# Side-chain replacements in a nanobody against Celeribacter acetaldehyde dehydrogenase

Target, an acetaldehyde dehydrogenase from Celeribacter or possibly one domain of it: MPLDRVTMTDAARALLAEIVAEYGPVMFVQSGGCCDGSSPMCFKEGDYMIGARDIKLGEVEGAPVWISESLFEIWKHSQMILDAGPGNGAGFSLDTGRGACFLSRARVFTDEEWAEFEPTEA

Starting binder, a 123-residue nanobody: EVQLVESGGGLVQPGGSLTLSCAASGFTVDDNVMAWYRQAPGKKRELVAYIFDHRGMAYMDSVKGRFTISRDNAKNSVYLQMNSLRAEDTAVYYCAKIKSGGPSDDESYVEYWGQGTLVTVSS

Folding the sequences together gives this model.
């Protein structure tokens, strides 16, 4: 199975399920603008107008995850693990005001894992 | 010193259009998250739209497809193009600089406000 660049914990799945039940399908944006580049924002699908400097990192539970080009240079050697914990979201993010927010954790790829990305042309 | 100066408000008939402008000084709009808020009579101030430093944009549901946020880096300015205006769009519109790192859906994230420009949509 191909190695995913982004995945999520059970805690994040639970938070996501609550939000999807309330708002429908969502999308994630990892931005350096809100939460010091470590916290993704969660939007209703289509509510975030994808910027010219955004790239798609992957999908979690059917939700696309977008990241800025500059932040991708920091994250490209690590798996992003979406987690959930205490805190508040910001902007139009759907986790705002819930007492919990999404968090991005990083796991550095092993040399073996990283090799799967570099040789790939497709 | 930071200043945000809005202009372009006025009286317009339903279905009409206006372009709001926000001239910024004391910082570079291109490097910051910029937003428009509005406050209708008797209502709380609400976030209308914002644009990230990495160019992503988001809009409140009621204005999607009708309003467009943009910036002009040469003029250090932010704009709100408002089309298909409705009576419920009547409000004082405020330009805002958002605190470092954050888009905002409420006022707690606003670092600097403009003075506001009045938009009245009336037949």
């Amino acid at each position: 199975m191909p190695l995913d660049r982004v995945t999520m914990t059970d805690a994040a799945r639970a938070l996501l399920a609550e939000i999807v039940a309330e708002y429908g399908p969502v999308m994630f944006v990892q931005s350096g603008g809100c939460c010091d580049g470590s916290s993704p924002m969660c939007f209703k699908e289509g509510d975030y107008m994808i910027g010219a400097r955004d790239i798609k990192l992957g999908e979690v539970e059917g939700a696309p995850v977008w990241i800025s080009e500059s932040l991708f240079e920091i994250w490209k050697h690590s798996q992003m693990i979406l987690d959930a914990g205490p805190g508040n979201g910001a902007g139009f993010s759907l986790d705002t005001g819930r007492g919990a927010c999404f968090l991005s954790r990083a796991r550095v790829f092993t040399d073996e894992e990283w090799a799967e990305f570099e040789p790939t042309e497709a | 010193e930071v200043q945000l100066v809005e202009s372009g408000g006025g009286l317009v008939q339903p279905g009409g259009s206006l372009t709001l402008s926000c001239a910024a000084s004391g910082f570079t709009v291109d490097d910051n998250v910029m937003a428009w808020y509005r406050q209708a009579p008797g209502k709380k101030r609400e976030l209308v739209a914002y644009i990230f430093d990495h160019r992503g944009m988001a809009y409140m549901d009621s204005v999607k497809g009708r309003f467009t946020i943009s910036r002009d880096n040469a003029k250090n300015s932010v704009y709100l193009q408002m089309n298909s205006l409705r009576a419920e769009d009547t409000a004082v519109y405020y330009c805002a600089k958002i605190k470092s790192g954050g888009p905002s859906d409420d006022e707690s994230y606003v670092e600097y406000w403009g003075q506001g420009t009045l938009v009245t949509v009336s037949s």

Numbering runs sequentially along each chain, without an antibody scheme. All structures and binding effects were computed, and none was measured.

The site combined target strand residues, including Met41, Phe43 and Asp54, with loops around Ser31, Asp47 to Arg53, and Phe92. The starting binder met it mainly through CDR2, with further contacts from the framework and CDR3. Each variant was made from the best design so far and compared with it.

## Ser104→Leu

Under the Ser104→Leu variant, interaction with the target was predicted to be disfavoured. Binder Ser104, in CDR3, had no lasting target contact, and the leucine variant could not be placed reliably. The contacts did not explain the loss, and serine stayed.

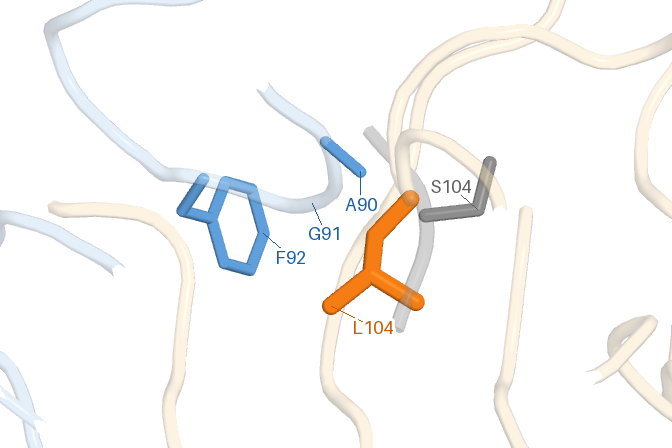
Ser104→Leu laid onto the earlier pose near target Ala90, Gly91 and Phe92, with the old side chain gray, the new one orange and target residues blue. Throughout, dashed lines are the polar contacts of just the one model drawn; the text follows the consensus of the predictions, so the two can differ.

## Ser100→Arg

I'd call Ser100→Arg a predicted loser for binding the target. This CDR3 serine also lacked a regular partner on the target. With the long, charged arginine, the modelled complex became uncertain and offered no specific cause. Serine was retained.

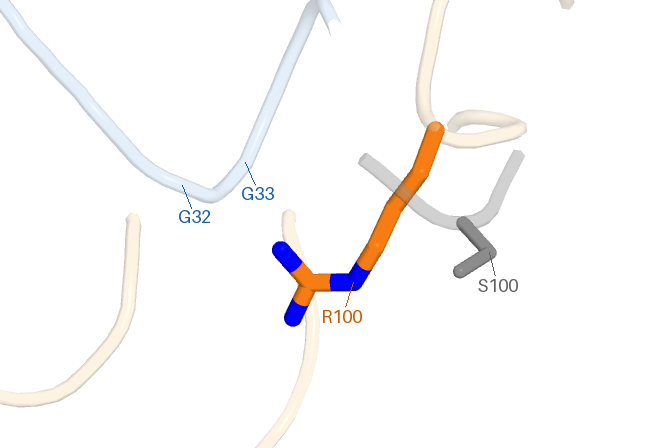
Ser100→Arg laid onto the earlier pose, with target Gly32 and Gly33.

## Gly56→Ile

Gly56→Ile appeared detrimental to modelled binding. Binder Gly56, in CDR2, grazed target Tyr48, Met49, Gly51 and Asp54, whereas isoleucine gave no dependable arrangement. A branched side chain may not have fitted where the chains came so close. Glycine stayed.

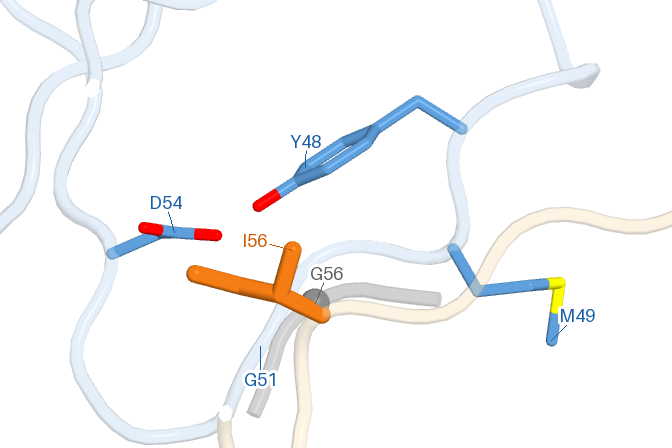
Gly56→Ile laid onto the earlier pose, with target Tyr48, Met49, Gly51 and Asp54.

## Phe52→Trp

Following Phe52→Trp, the complex showed impaired predicted binding. Binder Phe52, in CDR2, rested against target Ser31, Met41 and Tyr48. The tryptophan variant had no trustworthy placement, perhaps because its larger ring system outgrew that space. Phenylalanine was kept.

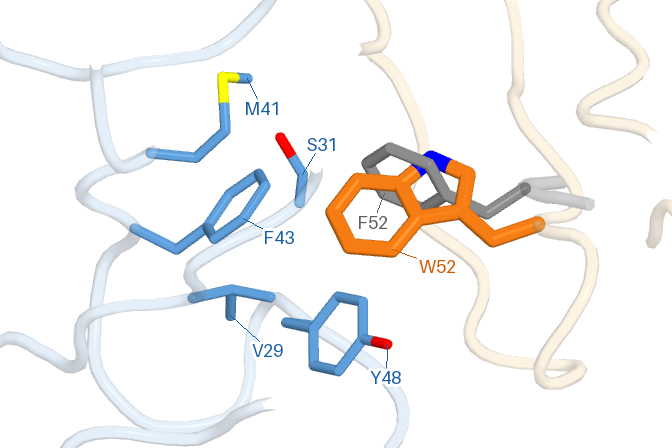
Phe52→Trp with target Val29, Ser31, Met41, Phe43 and Tyr48.

## Ala58→Ile

With Ala58→Ile, interaction with the target was predicted to be favoured. In CDR2, binder Ala58 touched target Phe43 and Phe92. Isoleucine kept both and also reached target Asp47 and Tyr48, suggesting that a larger hydrophobic side chain filled this largely aromatic patch better.

Elsewhere, binder Asp105 gained a hydrogen bond to the target Phe92 backbone, while binder Gly101 lost its backbone bond to target Gly33. The replacement was carried forward.

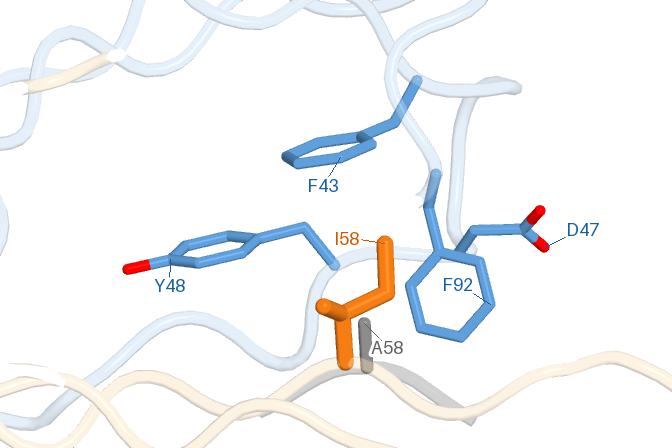
Ala58→Ile with target Phe43, Asp47, Tyr48 and Phe92.

## Asp53→His

I'd call Asp53→His a heavy loser for predicted binding. Binder Asp53, in CDR2, made no consistent target contact, yet histidine left the binder's position unresolved. The contacts gave no explanation, though aspartate might have supported the loop's shape. It stayed.

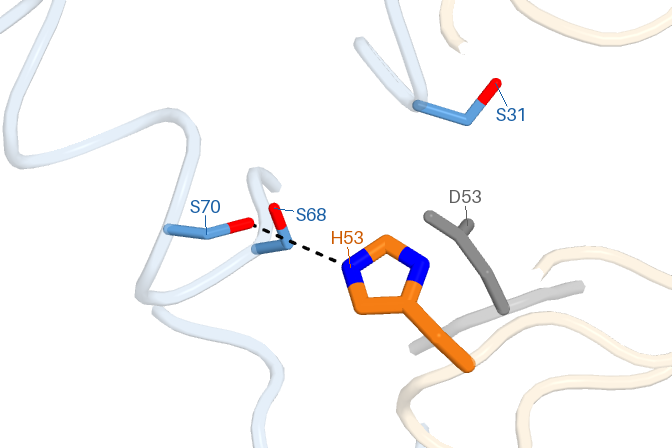
Asp53→His with target Ser31, Ser68 and Ser70.

## Glu107→Ile

Glu107→Ile appeared inconsequential for computed binding. Neither side chain at this CDR3 position engaged the target steadily, which may be why trading a charge for a hydrophobe mattered little. Binder His54 gained packing against target Asp54, but the replacement was not adopted.

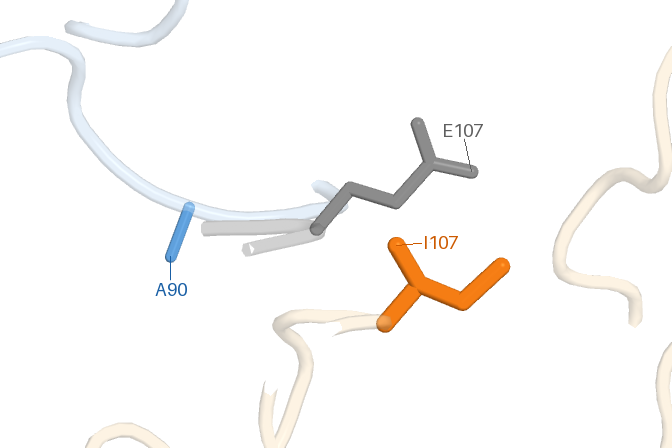
Glu107→Ile with target Ala90.

## Gly102→Arg

Following Gly102→Arg, the complex showed improved predicted binding. Binder Gly102, in CDR3, had no stable target contact. Arginine hydrogen-bonded to the backbone of target Ser39 and lay against target Met41. Its long aliphatic stem and polar tip plausibly suited a surface offering both kinds of partner.

The binder also shifted, so the gain may not have come from those contacts alone. Its Pro103 settled against target Met41 and Phe92, its Asp105 lost packing with target Met41 and Gly91, and its Asp61 lost a salt bridge to target Lys44. Arg102 was carried forward.

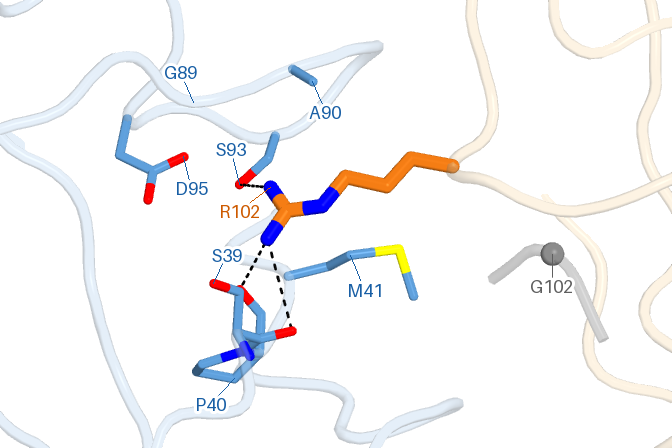
Gly102→Arg with the old binder laid onto the new pose, among target residues including Ser39, Pro40, Met41 and Ala90.

## Tyr59→His

Under the Tyr59→His variant, interaction was predicted to be strongly disfavoured. Binder Tyr59, in CDR2, leaned on target Met49, and histidine yielded no reliable complex. A smaller, more polar ring may have been a poorer partner for methionine. Tyrosine stayed.

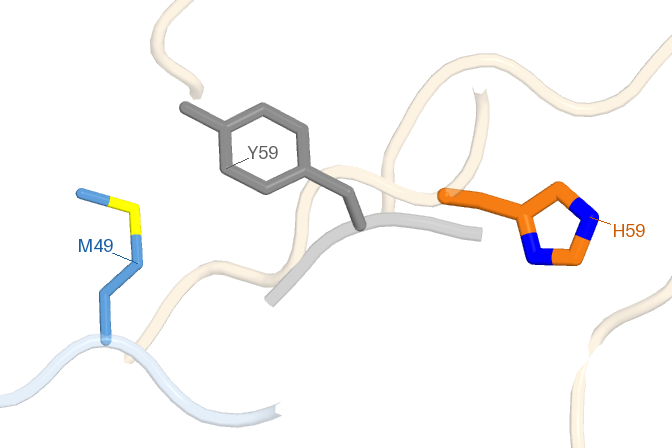
Tyr59→His with target Met49.

## Arg55→Gly

I'd call Arg55→Gly a predicted winner for binding the target. Binder Arg55, in CDR2, pressed against target Gly51 and Arg53, bringing two positive charges together. Glycine only brushed target Met49, Gly51 and Ala52, so relief of repulsion probably outweighed the lost packing.

The backbones of binder Asp30 and Asp53 also gained hydrogen bonds to target Arg53, although that residue now lay near another positive charge, binder Arg71. Gly55 was carried forward.

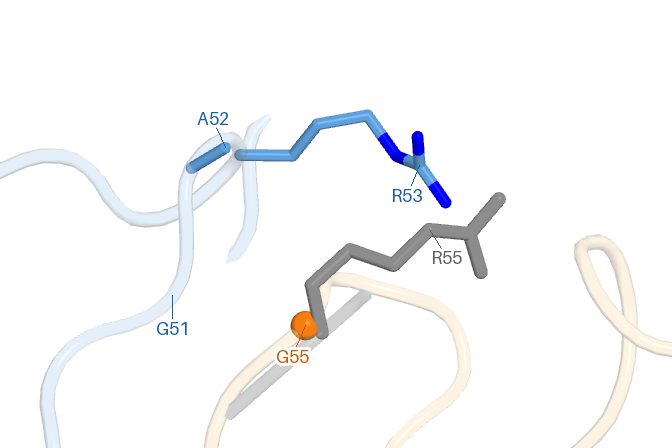
Arg55→Gly with target Gly51, Ala52 and Arg53.

## Val33→Asp

Val33→Asp appeared beneficial to modelled binding. Neither residue at this CDR1 position held a target contact, so the effect was presumably indirect.

Binder Ile58, Met60 and Arg102 gained packing with target Asp47, Phe92 and Met41, respectively. Binder Tyr50 and Ile58 lost packing with target Phe92, and binder His54 lost a hydrogen bond to target Tyr48. These mixed changes did not clearly explain the gain. Asp33 was carried forward.

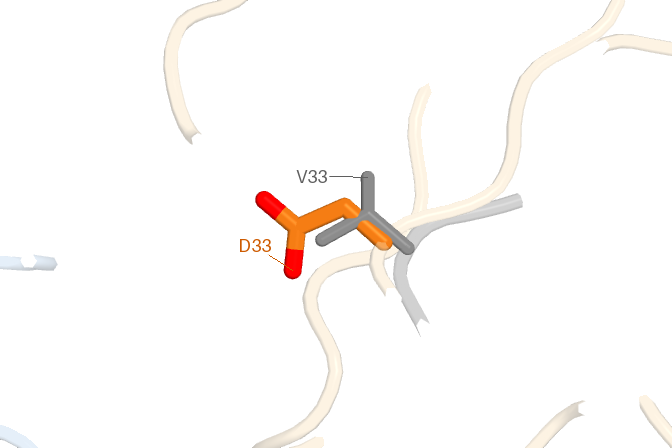
Val33→Asp, with no target residue close enough to be drawn.

## Ile58→Tyr

Following Ile58→Tyr, predicted binding was essentially unchanged. Tyrosine kept isoleucine's contacts with target Phe43 and Asp47 and added Phe92. Binder Asp105 also gained packing with target Phe92, while binder Met60 and Pro103 lost theirs. Pro103 reached target Phe43, and binder His54 hydrogen-bonded to target Tyr48. The ring seemed to redistribute contacts without net benefit, and Ile58 stayed.

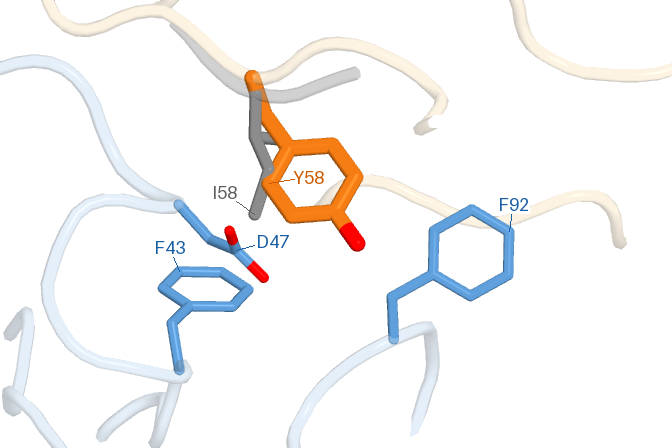
Ile58→Tyr with target Phe43, Asp47 and Phe92.

## His54→Lys

With His54→Lys, interaction was predicted to be strongly disfavoured. Binder His54, in CDR2, hydrogen-bonded to target Ser31 and Asp54, shared a backbone bond with target Arg53, and sat against target Arg53 and Ser68.

Lysine kept the backbone bond and packing, formed a salt bridge with target Asp54 and bonded to the target Gln30 backbone. However, target Ser31 lost both its hydrogen bond from this position and its packing with binder Phe52. A salt bridge apparently could not replace a compact ring serving two polar partners. Histidine stayed.

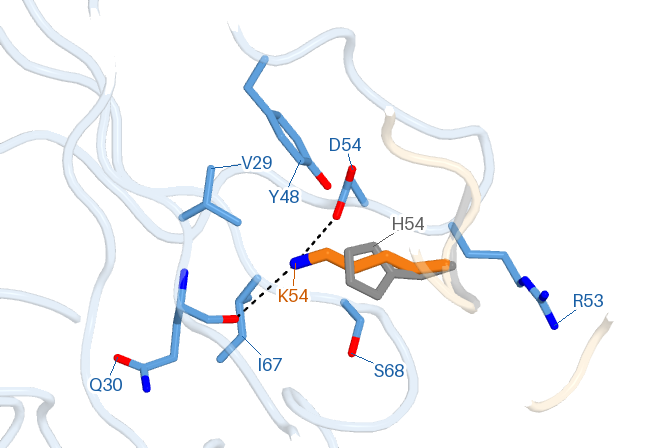
His54→Lys among target residues including Gln30, Arg53, Asp54 and Ser68.

## Asp30→Gly

I'd call Asp30→Gly neutral for predicted binding. Both residues at this CDR1 position only skimmed target Arg53, suggesting that the acidic side chain contributed little. The best design so far kept Asp30.

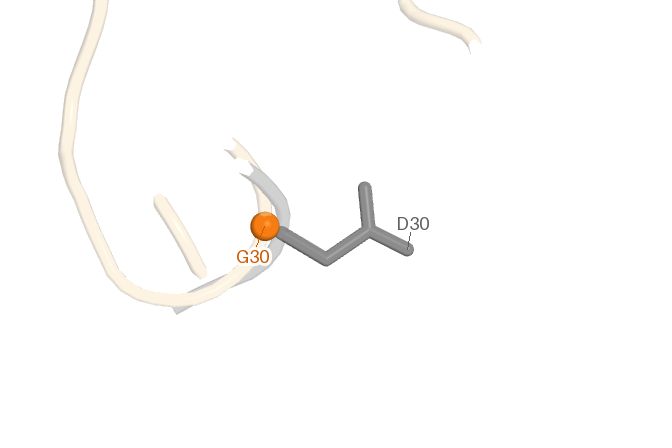
Asp30→Gly, with no target residue near enough to be shown.

## Gly56→Asn

Gly56→Asn appeared highly detrimental to computed binding. Binder Gly56 lay lightly against target Tyr48 through Gly51 and Asp54, and the asparagine variant could not be positioned with confidence. As both isoleucine and this polar residue had fared poorly, space or backbone geometry seemed a likelier limit than polarity. Glycine stayed.

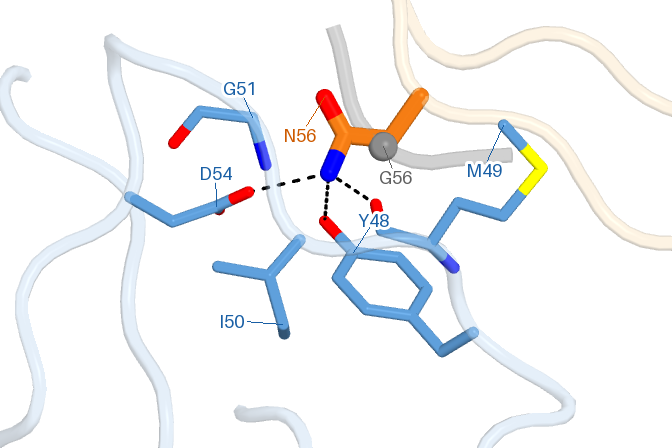
Gly56→Asn with target Tyr48, Met49, Ile50, Gly51 and Asp54.

## Gly55→Asp

Following Gly55→Asp, the complex showed about the same predicted binding. Binder Gly55 made only glancing contact with target Met49 and Gly51. Aspartate rested on target Gly51 and formed a salt bridge with target Arg53, while binder His54 gained a hydrogen bond to target Tyr48.

Removing the like charge here had apparently mattered more than supplying an opposite one, perhaps because charged groups must shed water to pair. Gly55 was kept.

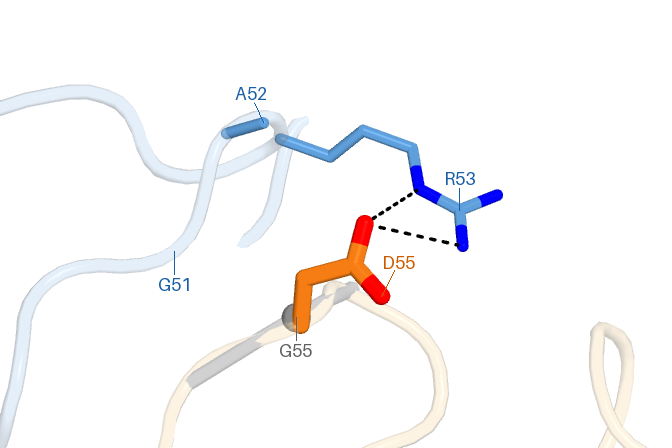
Gly55→Asp with target Gly51, Ala52 and Arg53.

## Gly56→Arg

Under the Gly56→Arg variant, interaction was expected to be strongly disfavoured. Glycine's light contacts with the target loop and Asp54 gave way to an uncertain complex, even though arginine could in principle pair with that aspartate. This again suggested a need for glycine's size or flexibility, and it was retained.

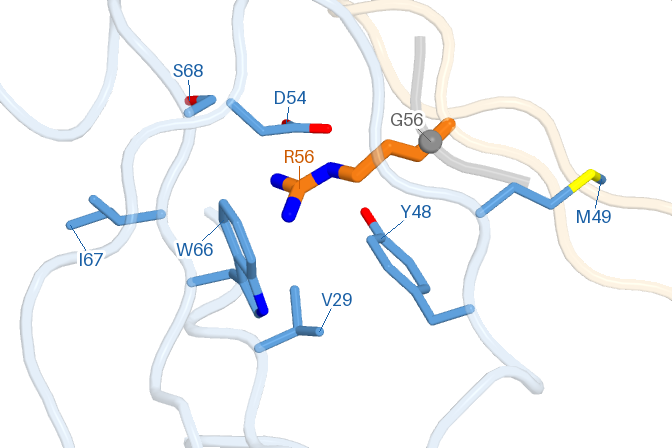
Gly56→Arg among target residues including Tyr48, Met49, Asp54 and Trp66.

## Asp105→Met

I'd call Asp105→Met a predicted loser for binding the target. In CDR3, binder Asp105 just reached target Phe92, whereas methionine packed against it. Binder His54 and Ile58 also gained contacts with target Tyr48.

However, binder Ile58, Met60 and Arg102 lost packing with target Asp47, Phe92 and Met41, respectively. The new hydrophobic contact may have displaced more useful ones. Aspartate stayed.

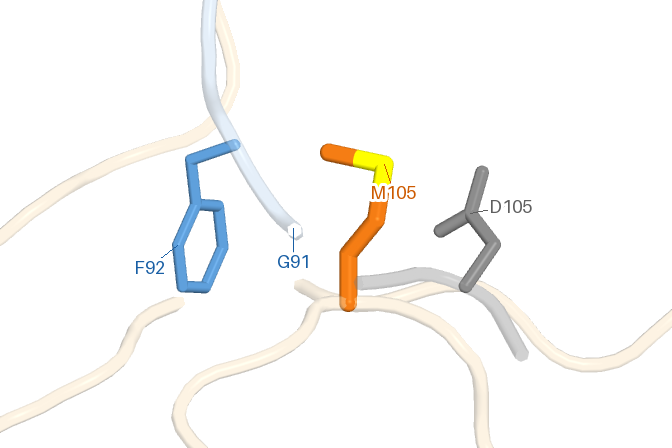
Asp105→Met with target Gly91 and Phe92.

## Val33→Asp/Arg55→Gly/Ala58→Ile/Gly102→Arg

The best design overall carried these four replacements. Its predicted binding ranked far above that of the start, and its interface was modelled with confidence.

Final sequence: EVQLVESGGGLVQPGGSLTLSCAASGFTVDDNDMAWYRQAPGKKRELVAYIFDHGGMIYMDSVKGRFTISRDNAKNSVYLQMNSLRAEDTAVYYCAKIKSGRPSDDESYVEYWGQGTLVTVSS

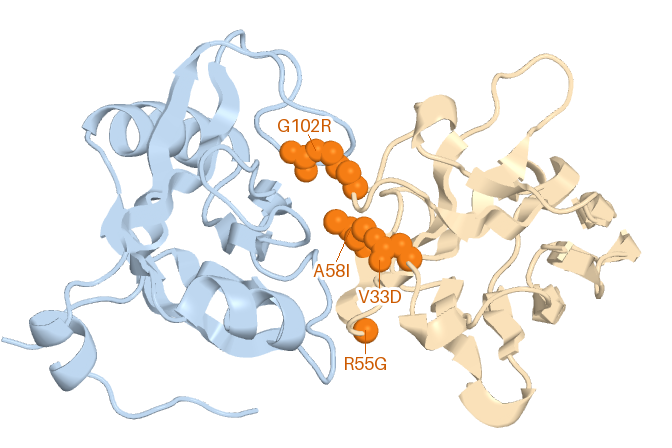
The whole final complex, with the target pale blue, the binder pale orange and the side chains that differ from the start as orange spheres.

## What this target wants from a binder

The predictions favoured a closely fitted CDR2. Binder Phe52 supplied a single aromatic ring against target Ser31, Met41 and Tyr48, and binder His54 linked target Ser31 and Asp54. Binder Met57 paired its backbone with target Met49, and framework Leu47 and Met60 covered target Phe92, while framework Lys64 formed a salt bridge with target Asp47. Those last four binder positions were not varied.

At binder position 58, the models preferred more hydrophobic bulk than alanine against target Phe43, with isoleucine and tyrosine about equal. Position 55, facing target Arg53, did similarly well with glycine or aspartate. In CDR3, the long side chain of Arg102 was favoured, ending up against target Met41 and Ala90 while binder Pro103 engaged target Met41 and Phe92. Binder Asp33 was preferred to valine for reasons that remained unclear.

The predictions argued against a positive charge at binder position 55, any of the tested side chains at 56, tryptophan at 52, lysine at 54, and histidine in place of Asp53 or Tyr59. They also disfavoured Arg100, Leu104 and Met105 in CDR3. An added salt bridge or hydrophobic contact did not by itself improve predicted binding, so each is best weighed against what the rest of the interface gives up.